Engineer: A lone aspartate juts from a loop in an otherwise largely nonpolar site on our target, muconolactone delta-isomerase from Cyanophyceae.

The target sequence is: MQILVIARVKLGIPIEQVLPLITPESVQVWEFYASEQVRQVYYIADMSGAVMLWESESVESVTQELQKLPMVKAGILTCEILPLKSYTGYASLFTQS

The starting binder, a nanobody, is: EVQLVESGGGLVQPGGSLRLSCAASGFTFDEYLMSWVRQAPGKGLEWVATIGALGNRADYVDSVKGRFTISRDNAKKSLYLQMNSLRAEDTAVYYCAAYNFFGGPDGDPSYYRGQGTLVTVSS

Predicted complex (target, then binder):
């Protein structure tokens, strides 16, 4: 199933705690993408976070995998995890009866 | 060439106000979070405030809330800090910083910092 993850950075974190994690964070995001666990990644336009679309069996699995992110482990990122259902609201627009 | 140039520092009495400015060039300003950080004499760096890339979200260290206001003008590639009700403990070198928690675009650095401007609050 598809699961949306919204990851946000705490703004008050000292930069020296963040800097060494940036490259390892990008490496881990790449590993999620290359393994087809994450299909799309976007920055939030205010650059305070990112959005990831996951393909996974469960919210529990995604929650566990997110702990591999260095910034999640360090408590710098917080994640909201939203399992998704297919949108069907426009299907009724094509009902002829 | 990347530059962050701070200005507006000086000597001010307790209770006074100063407005700091930071002129940015050489990078895509609106792709970076902007911060003010300060270093008091003989102390480490202290985070003061951060503003999001769109200028719509800001956060502050508790000791300056209600007294300091961070703002940015993306058209002018400028960052500002309005400092009111200044106290002796606000004395520090104030640095403008730009960072992107996800790495800079096109391989650009994830962090830039200026050379600072001195603020002295003394009677």
């Amino acid at each position: 199933m598809q699961i949306l993850v919204i990851a946000r950075v705490k703004l008050g974190i000292p930069i020296e705690q963040v800097l060494p994690l940036i490259t390892p964070e990008s490496v881990q995001v790449w590993e999620f993408y290359a393994s087809e666990q994450v299909r799309q990644v976007y920055y939030i336009a205010d650059m305070s976070g990112a959005v990831m679309l996951w393909e996974s069996e469960s919210v529990e699995s995604v929650t566990q995998e997110l702990q591999k992110l260095p910034m999640v482990k360090a408590g710098i990122l917080t994640c909201e995890i939203l399992p998704l259902k297919s949108y069907t609201g426009y299907a009724s627009l094509f009902t002829q009866s | 060439e990347v530059q962050l140039v701070e200005s507006g520092g000086g000597l001010v009495q307790p209770g006074g106000s100063l407005r700091l400015s930071c002129a940015a060039s050489g990078f895509t300003f609106d792709e970076y979070l902007m911060s003010w950080v300060r270093q008091a004499p003989g102390k480490g760096l202290e985070w003061v405030a951060t503003i999001g890339a769109l200028g719509n979200r800001a956060d502050y260290v508790d000791s300056v809330k209600g007294r300091f206001t961070i703002s940015r003008d993306n058209a002018k590639k400028s960052l500002y800090l309005q400092m009111n009700s200044l106290r002796a403990e606000d004395t520090a070198v104030y640095y403008c910083a730009a960072y992107n928690f996800f790495g800079g675009p096109d391989g650009d650095p994830s962090y830039y910092r200026g050379q600072g401007t001195l603020v002295t609050v003394s009677s």

Analyst: Every structure and outcome here is computed rather than measured, with each effect drawn from a comparison of modelled interfaces. Numbering runs sequentially along each chain, not by an antibody scheme. Each step changes the parent, meaning the best design so far.

Engineer: What does proline in place of Gly103 do? That CDR3 glycine only grazes target Ile22 and Tyr43.

Analyst: Predicted binding stays about level, so the parent stands. Proline rests against target Ile22, while binder Phe102 loses target Ala50, perhaps offsetting the gain.

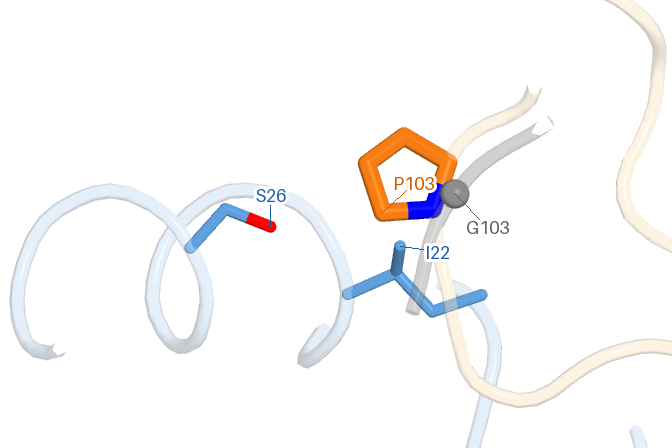
Proline in place of Gly103 near target Ile22 and Ser26, with the old residue gray, the new one orange and the target's residues blue. These views use one predicted model apiece and draw its polar contacts as dashes; the text counts only contacts that most of the models share.

Engineer: And serine in place of Leu33, which lies against target Met47 from CDR1?

Analyst: That is predicted to weaken binding greatly, and leucine stays. No reliable bound arrangement emerges, so I can only infer that the methionine needs a nonpolar neighbor.

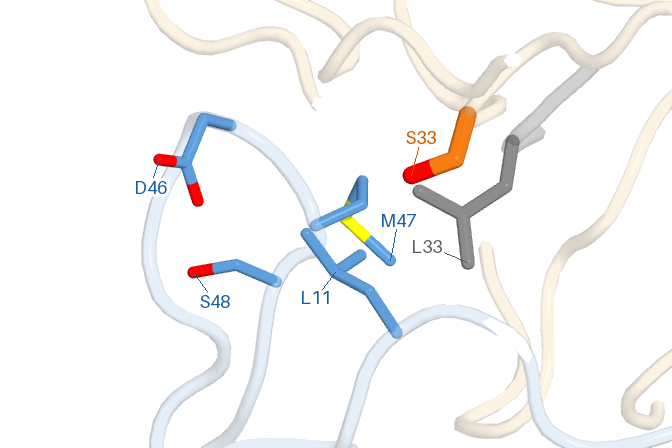
Serine in place of Leu33, with target Leu11, Asp46, Met47 and Ser48.

Engineer: Suppose we put tryptophan in place of Leu33 and valine in place of Asn100? The CDR3 asparagine brushes target Ile22 and Met47.

Analyst: The pair is predicted to weaken binding and is dropped. Tryptophan hydrogen-bonds to the backbone of target Asp46 and Met47, and valine meets Met47. However, binder Thr50 and Phe102 lose their packing against target Leu11 and Tyr43, respectively. Added bulk may disturb the fit, though neither change can be blamed alone.

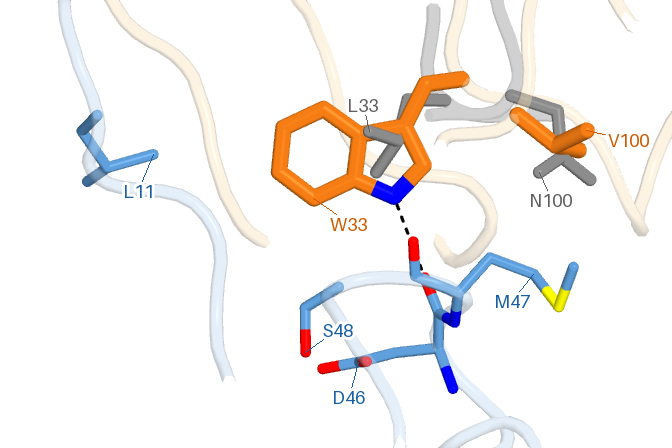
Tryptophan in place of Leu33 and valine in place of Asn100, with target Asp46, Met47 and Ser48.

Engineer: What about asparagine in place of Arg57 with tryptophan in place of Phe101? In CDR2, the arginine forms a salt bridge with target Asp46 but sits near target Arg8. In CDR3, the phenylalanine touches target Val9, Val18 and Ile76.

Analyst: Modelled binding hardly moves, so neither is kept. Asparagine hydrogen-bonds to Asp46, and tryptophan holds Val9 and Val18 but not Ile76. Removing an attraction and a repulsion together may even out.

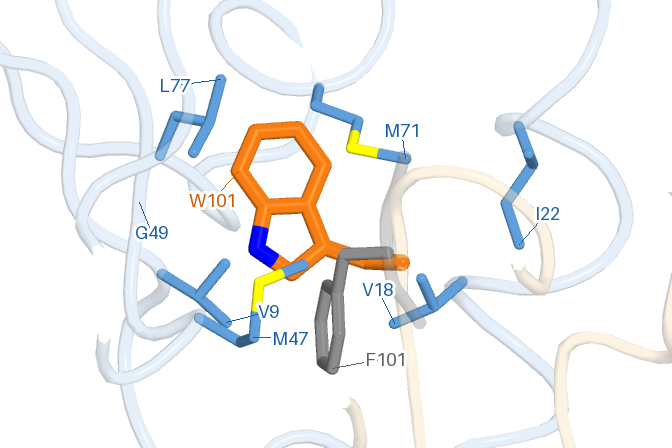
Tryptophan in place of Phe101, with target Val9, Val18 and Met71.

Engineer: And tyrosine in place of Phe101 alone, among those same nonpolar neighbors?

Analyst: No real difference is predicted, and the parent remains. The ring keeps target Val9 and Val18 and loses Ile76, suggesting that contact is dispensable.

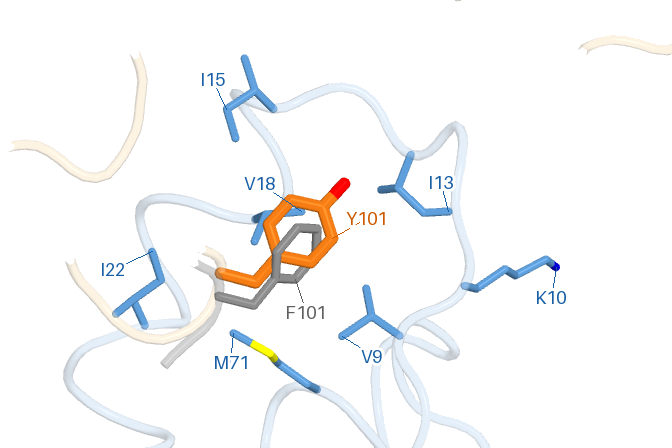
Tyrosine in place of Phe101, with target Val9, Ile15 and Val18.

Engineer: How about isoleucine in place of Leu54, the CDR2 residue against target Ala45 and Asp46?

Analyst: Expected binding is about the same, so leucine stays. Isoleucine touches the same pair, plausibly because its size and chemistry are so similar.

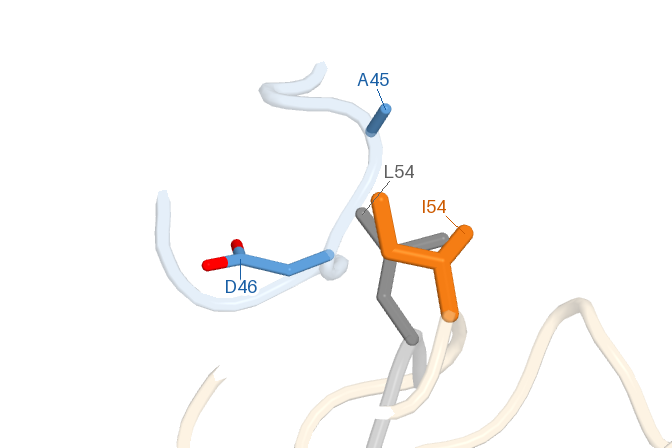
Isoleucine in place of Leu54, beside target Ala45 and Asp46.

Engineer: What comes of phenylalanine in place of Gly52? This CDR2 glycine scarcely reaches target Asp46.

Analyst: It is predicted to strengthen binding greatly, and this design becomes the parent. The ring lies against target Leu11, Asp46 and Ser48, apparently filling space that glycine leaves empty. Binder Asn56 gains a hydrogen bond to Asp46, while binder Arg57 loses its salt bridge.

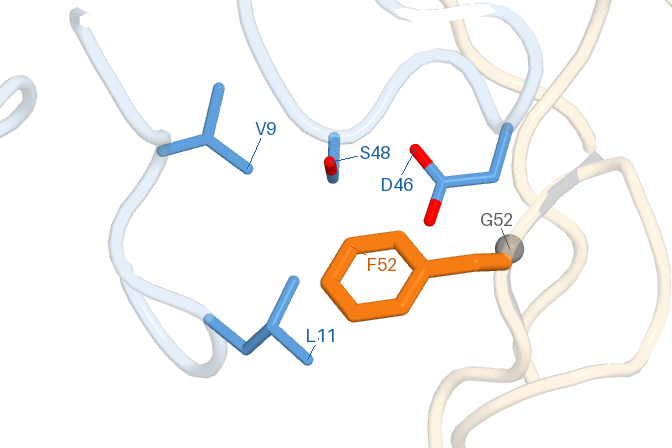
Phenylalanine in place of Gly52, with target Val9, Leu11, Asp46 and Ser48.

Engineer: And tyrosine in place of Ser110, in CDR3? In this parent, serine lightly touches the target's helical Leu19 and Ile22.

Analyst: Binding is predicted to weaken, so serine stays. Tyrosine makes fuller contact with both, which leaves the loss unexplained.

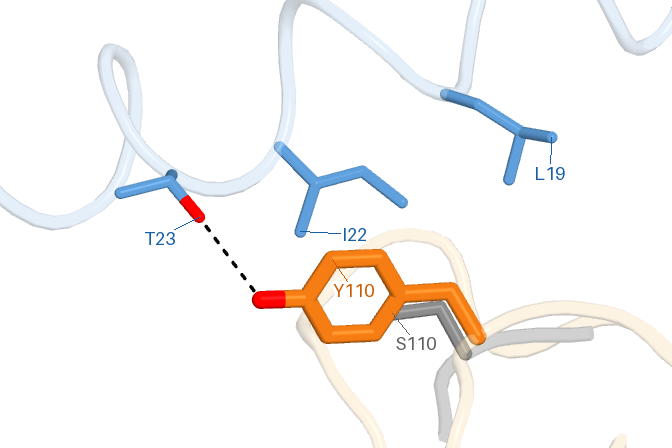
Tyrosine in place of Ser110, with target Leu19, Ile22 and Thr23.

Engineer: Take proline in place of Leu33 with phenylalanine in place of Tyr99. The leucine touches target Met47, and the CDR3 tyrosine touches target Ile15. What happens?

Analyst: Together they are predicted to strengthen binding, and both carry forward. Proline keeps Met47, while phenylalanine spans target Ile15, Val18 and Leu19. Binder Phe52 also gains target Val9, and binder Phe101 gains target Leu11. Shedding the hydroxyl may let the ring settle against the nonpolar helix, but this step cannot divide the credit.

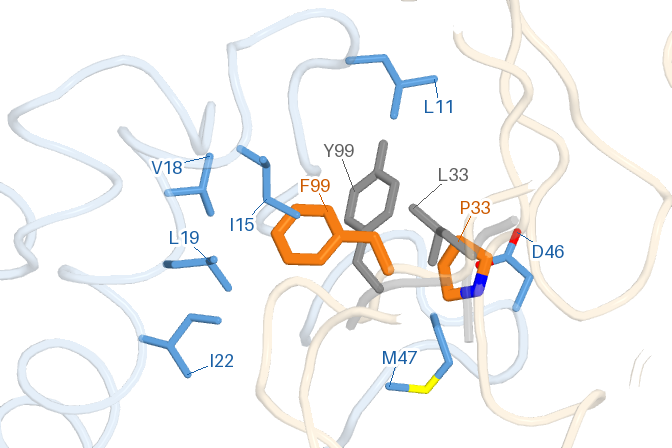
Phenylalanine in place of Tyr99 and proline in place of Leu33, with target Ile15, Val18, Leu19 and Met47.

Engineer: What of tyrosine in place of both Phe52 and Phe99? The former touches target Val9, Leu11, Asp46 and Ser48, and the latter that helical patch.

Analyst: This is predicted to weaken binding sharply, and both phenylalanines stay. Tyr52 loses target Val9 and Leu11, and Tyr99 retains only target Ile15. Hydroxyls are probably costly to bury here, though their separate shares are unknown.

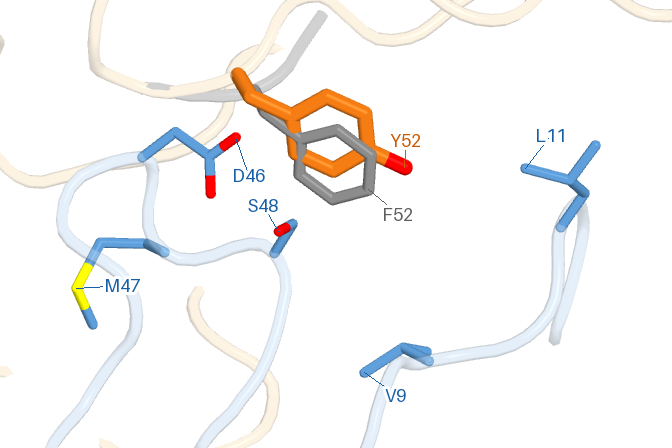
Tyrosine in place of Phe52, with target Val9, Leu11, Asp46 and Ser48.

Engineer: And glutamine in place of Phe101, whose ring now meets target Val9, Leu11, Val18 and Ile76?

Analyst: Predicted binding is essentially unchanged, and the parent stands. Glutamine reaches target Val9, Val18 and Met71, so a ring seems optional there.

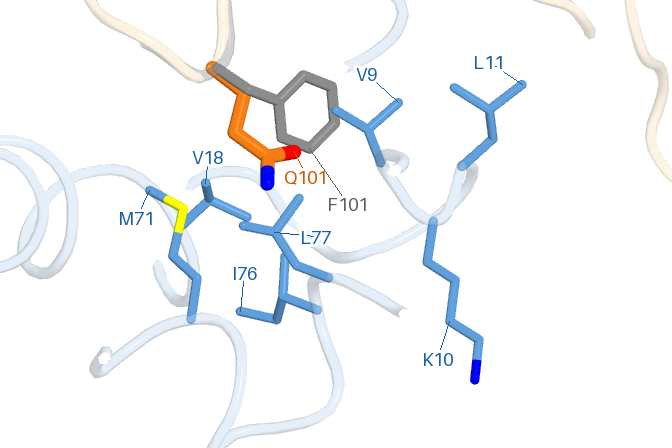
Glutamine in place of Phe101, with target Val9, Val18 and Met71.

Engineer: Starting from those same contacts, what does tryptophan in place of Phe101 do by itself?

Analyst: It is predicted to strengthen binding and joins the parent. Tryptophan itself keeps only target Val9 and Leu11, but binder Phe102 gains target Met47 and binder Tyr111 gains target Leu19. The benefit may lie in how the whole loop sits. Its earlier neutral showing involves another parent and a companion change, either of which could explain the difference.

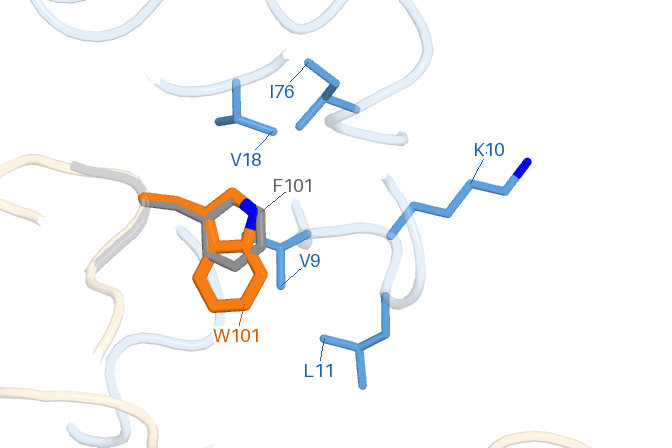
Tryptophan in place of Phe101, with target Val9, Leu11, Val18 and Ile76.

Engineer: What about just tyrosine in place of Phe99? That ring now covers target Ile15, Val18, Leu19 and Ile22.

Analyst: The change is predicted to weaken binding and is set aside. Tyrosine keeps only Ile15 and Val18, and binder Tyr111 loses target Leu19. This isolates the hydroxyl, supporting the idea that the helix prefers a wholly nonpolar ring here.

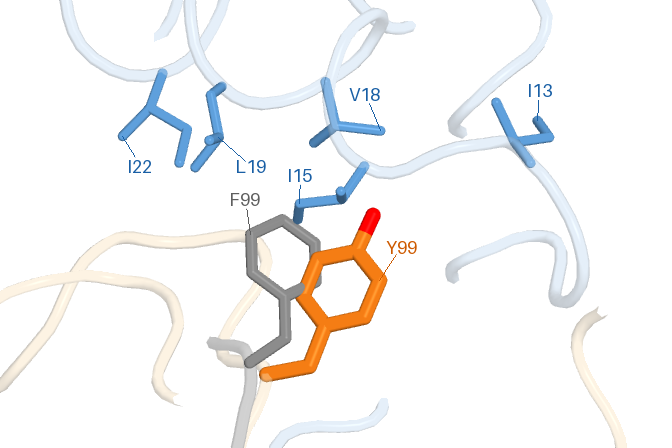
Tyrosine in place of Phe99, with target Ile15, Val18, Leu19 and Ile22.

Engineer: In CDR2, how do valine in place of Thr50 and tyrosine in place of Leu54 fare? Threonine touches target Leu11, and leucine target Ala45 and Asp46.

Analyst: Computed binding holds steady, so neither is adopted. Both positions keep their partners. The binder's framework Trp47 gains a hydrogen bond to the backbone of target Ile13, while binder Asn56 loses its bond to Asp46, possibly an even trade.

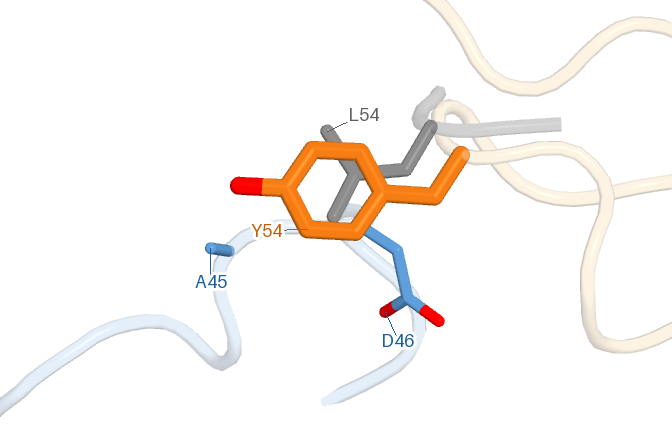
Tyrosine in place of Leu54, beside target Ala45 and Asp46.

Engineer: And tyrosine in place of Arg57? Still near target Arg8, the arginine again bridges to target Asp46 in this parent and hydrogen-bonds to target Ser48.

Analyst: The prediction is for little change in binding, and arginine stays. Tyrosine finds no lasting contact, so the arginine's attractions and repulsion may roughly cancel.

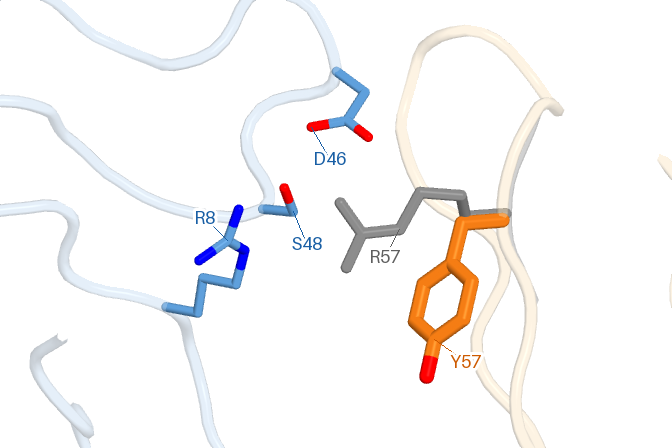
Tyrosine in place of Arg57, with target Arg8, Asp46 and Ser48.

Engineer: What about asparagine in place of Phe52, the ring against target Val9, Leu11, Asp46 and Ser48?

Analyst: Binding is predicted to weaken greatly, so phenylalanine remains. Asparagine hydrogen-bonds to Asp46 but leaves the others, and binder Trp47 and Thr50 both lose target Leu11. A polar bond apparently cannot replace that nonpolar packing.

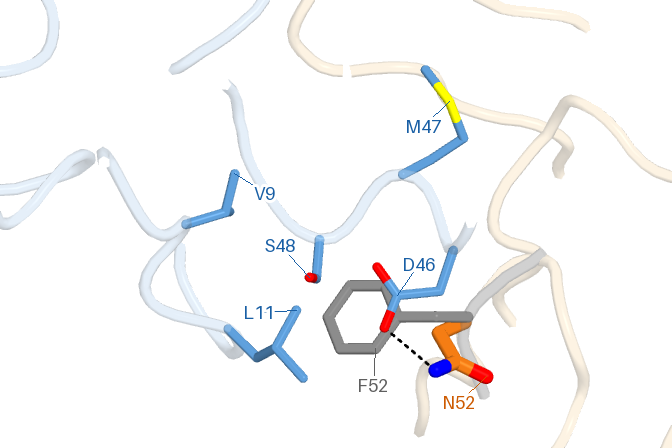
Asparagine in place of Phe52, with target Val9, Leu11, Asp46 and Ser48.

Engineer: Which design comes out best overall?

Analyst: The one carrying Pro33, Phe52, Phe99 and Trp101. Together these changes are predicted to strengthen binding greatly over the start, with a confidently modelled interface.

Its sequence is: EVQLVESGGGLVQPGGSLRLSCAASGFTFDEYPMSWVRQAPGKGLEWVATIFALGNRADYVDSVKGRFTISRDNAKKSLYLQMNSLRAEDTAVYYCAAFNWFGGPDGDPSYYRGQGTLVTVSS

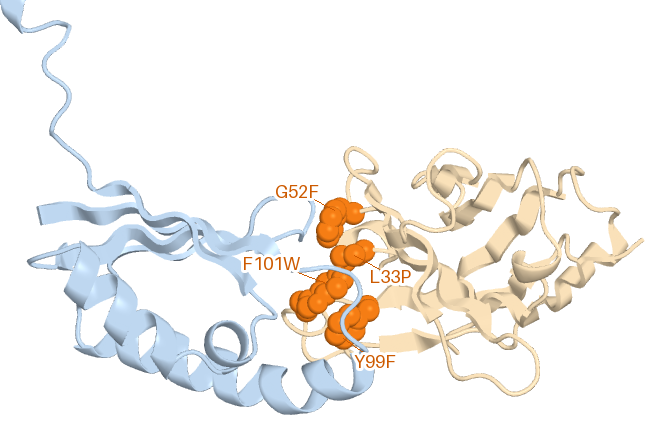
The whole final complex, with the target pale blue, the binder pale orange and side chains that differ from the start as orange spheres.

Engineer: So what does this target want from a binder?

Analyst: The predictions favor nonpolar rings in particular places: phenylalanine at binder position 52 between the target's Leu11 and Asp46 loops, phenylalanine at 99 along the target helix from Ile15 to Ile22, and, in that setting, tryptophan at 101 against target Val9 and Leu11. Position 33 seems to suit a modest nonpolar residue beside target Met47. Target Asp46 takes hydrogen bonds from binder Asn56 and the backbone of binder Ala53, while binder positions 54 and 57 appear tolerant.

They disfavor serine at 33, asparagine at 52, and tyrosine at 99, at 110 and possibly at 52. An extra contact or hydrogen bond does not by itself promise stronger predicted binding, especially when nonpolar packing is lost in exchange.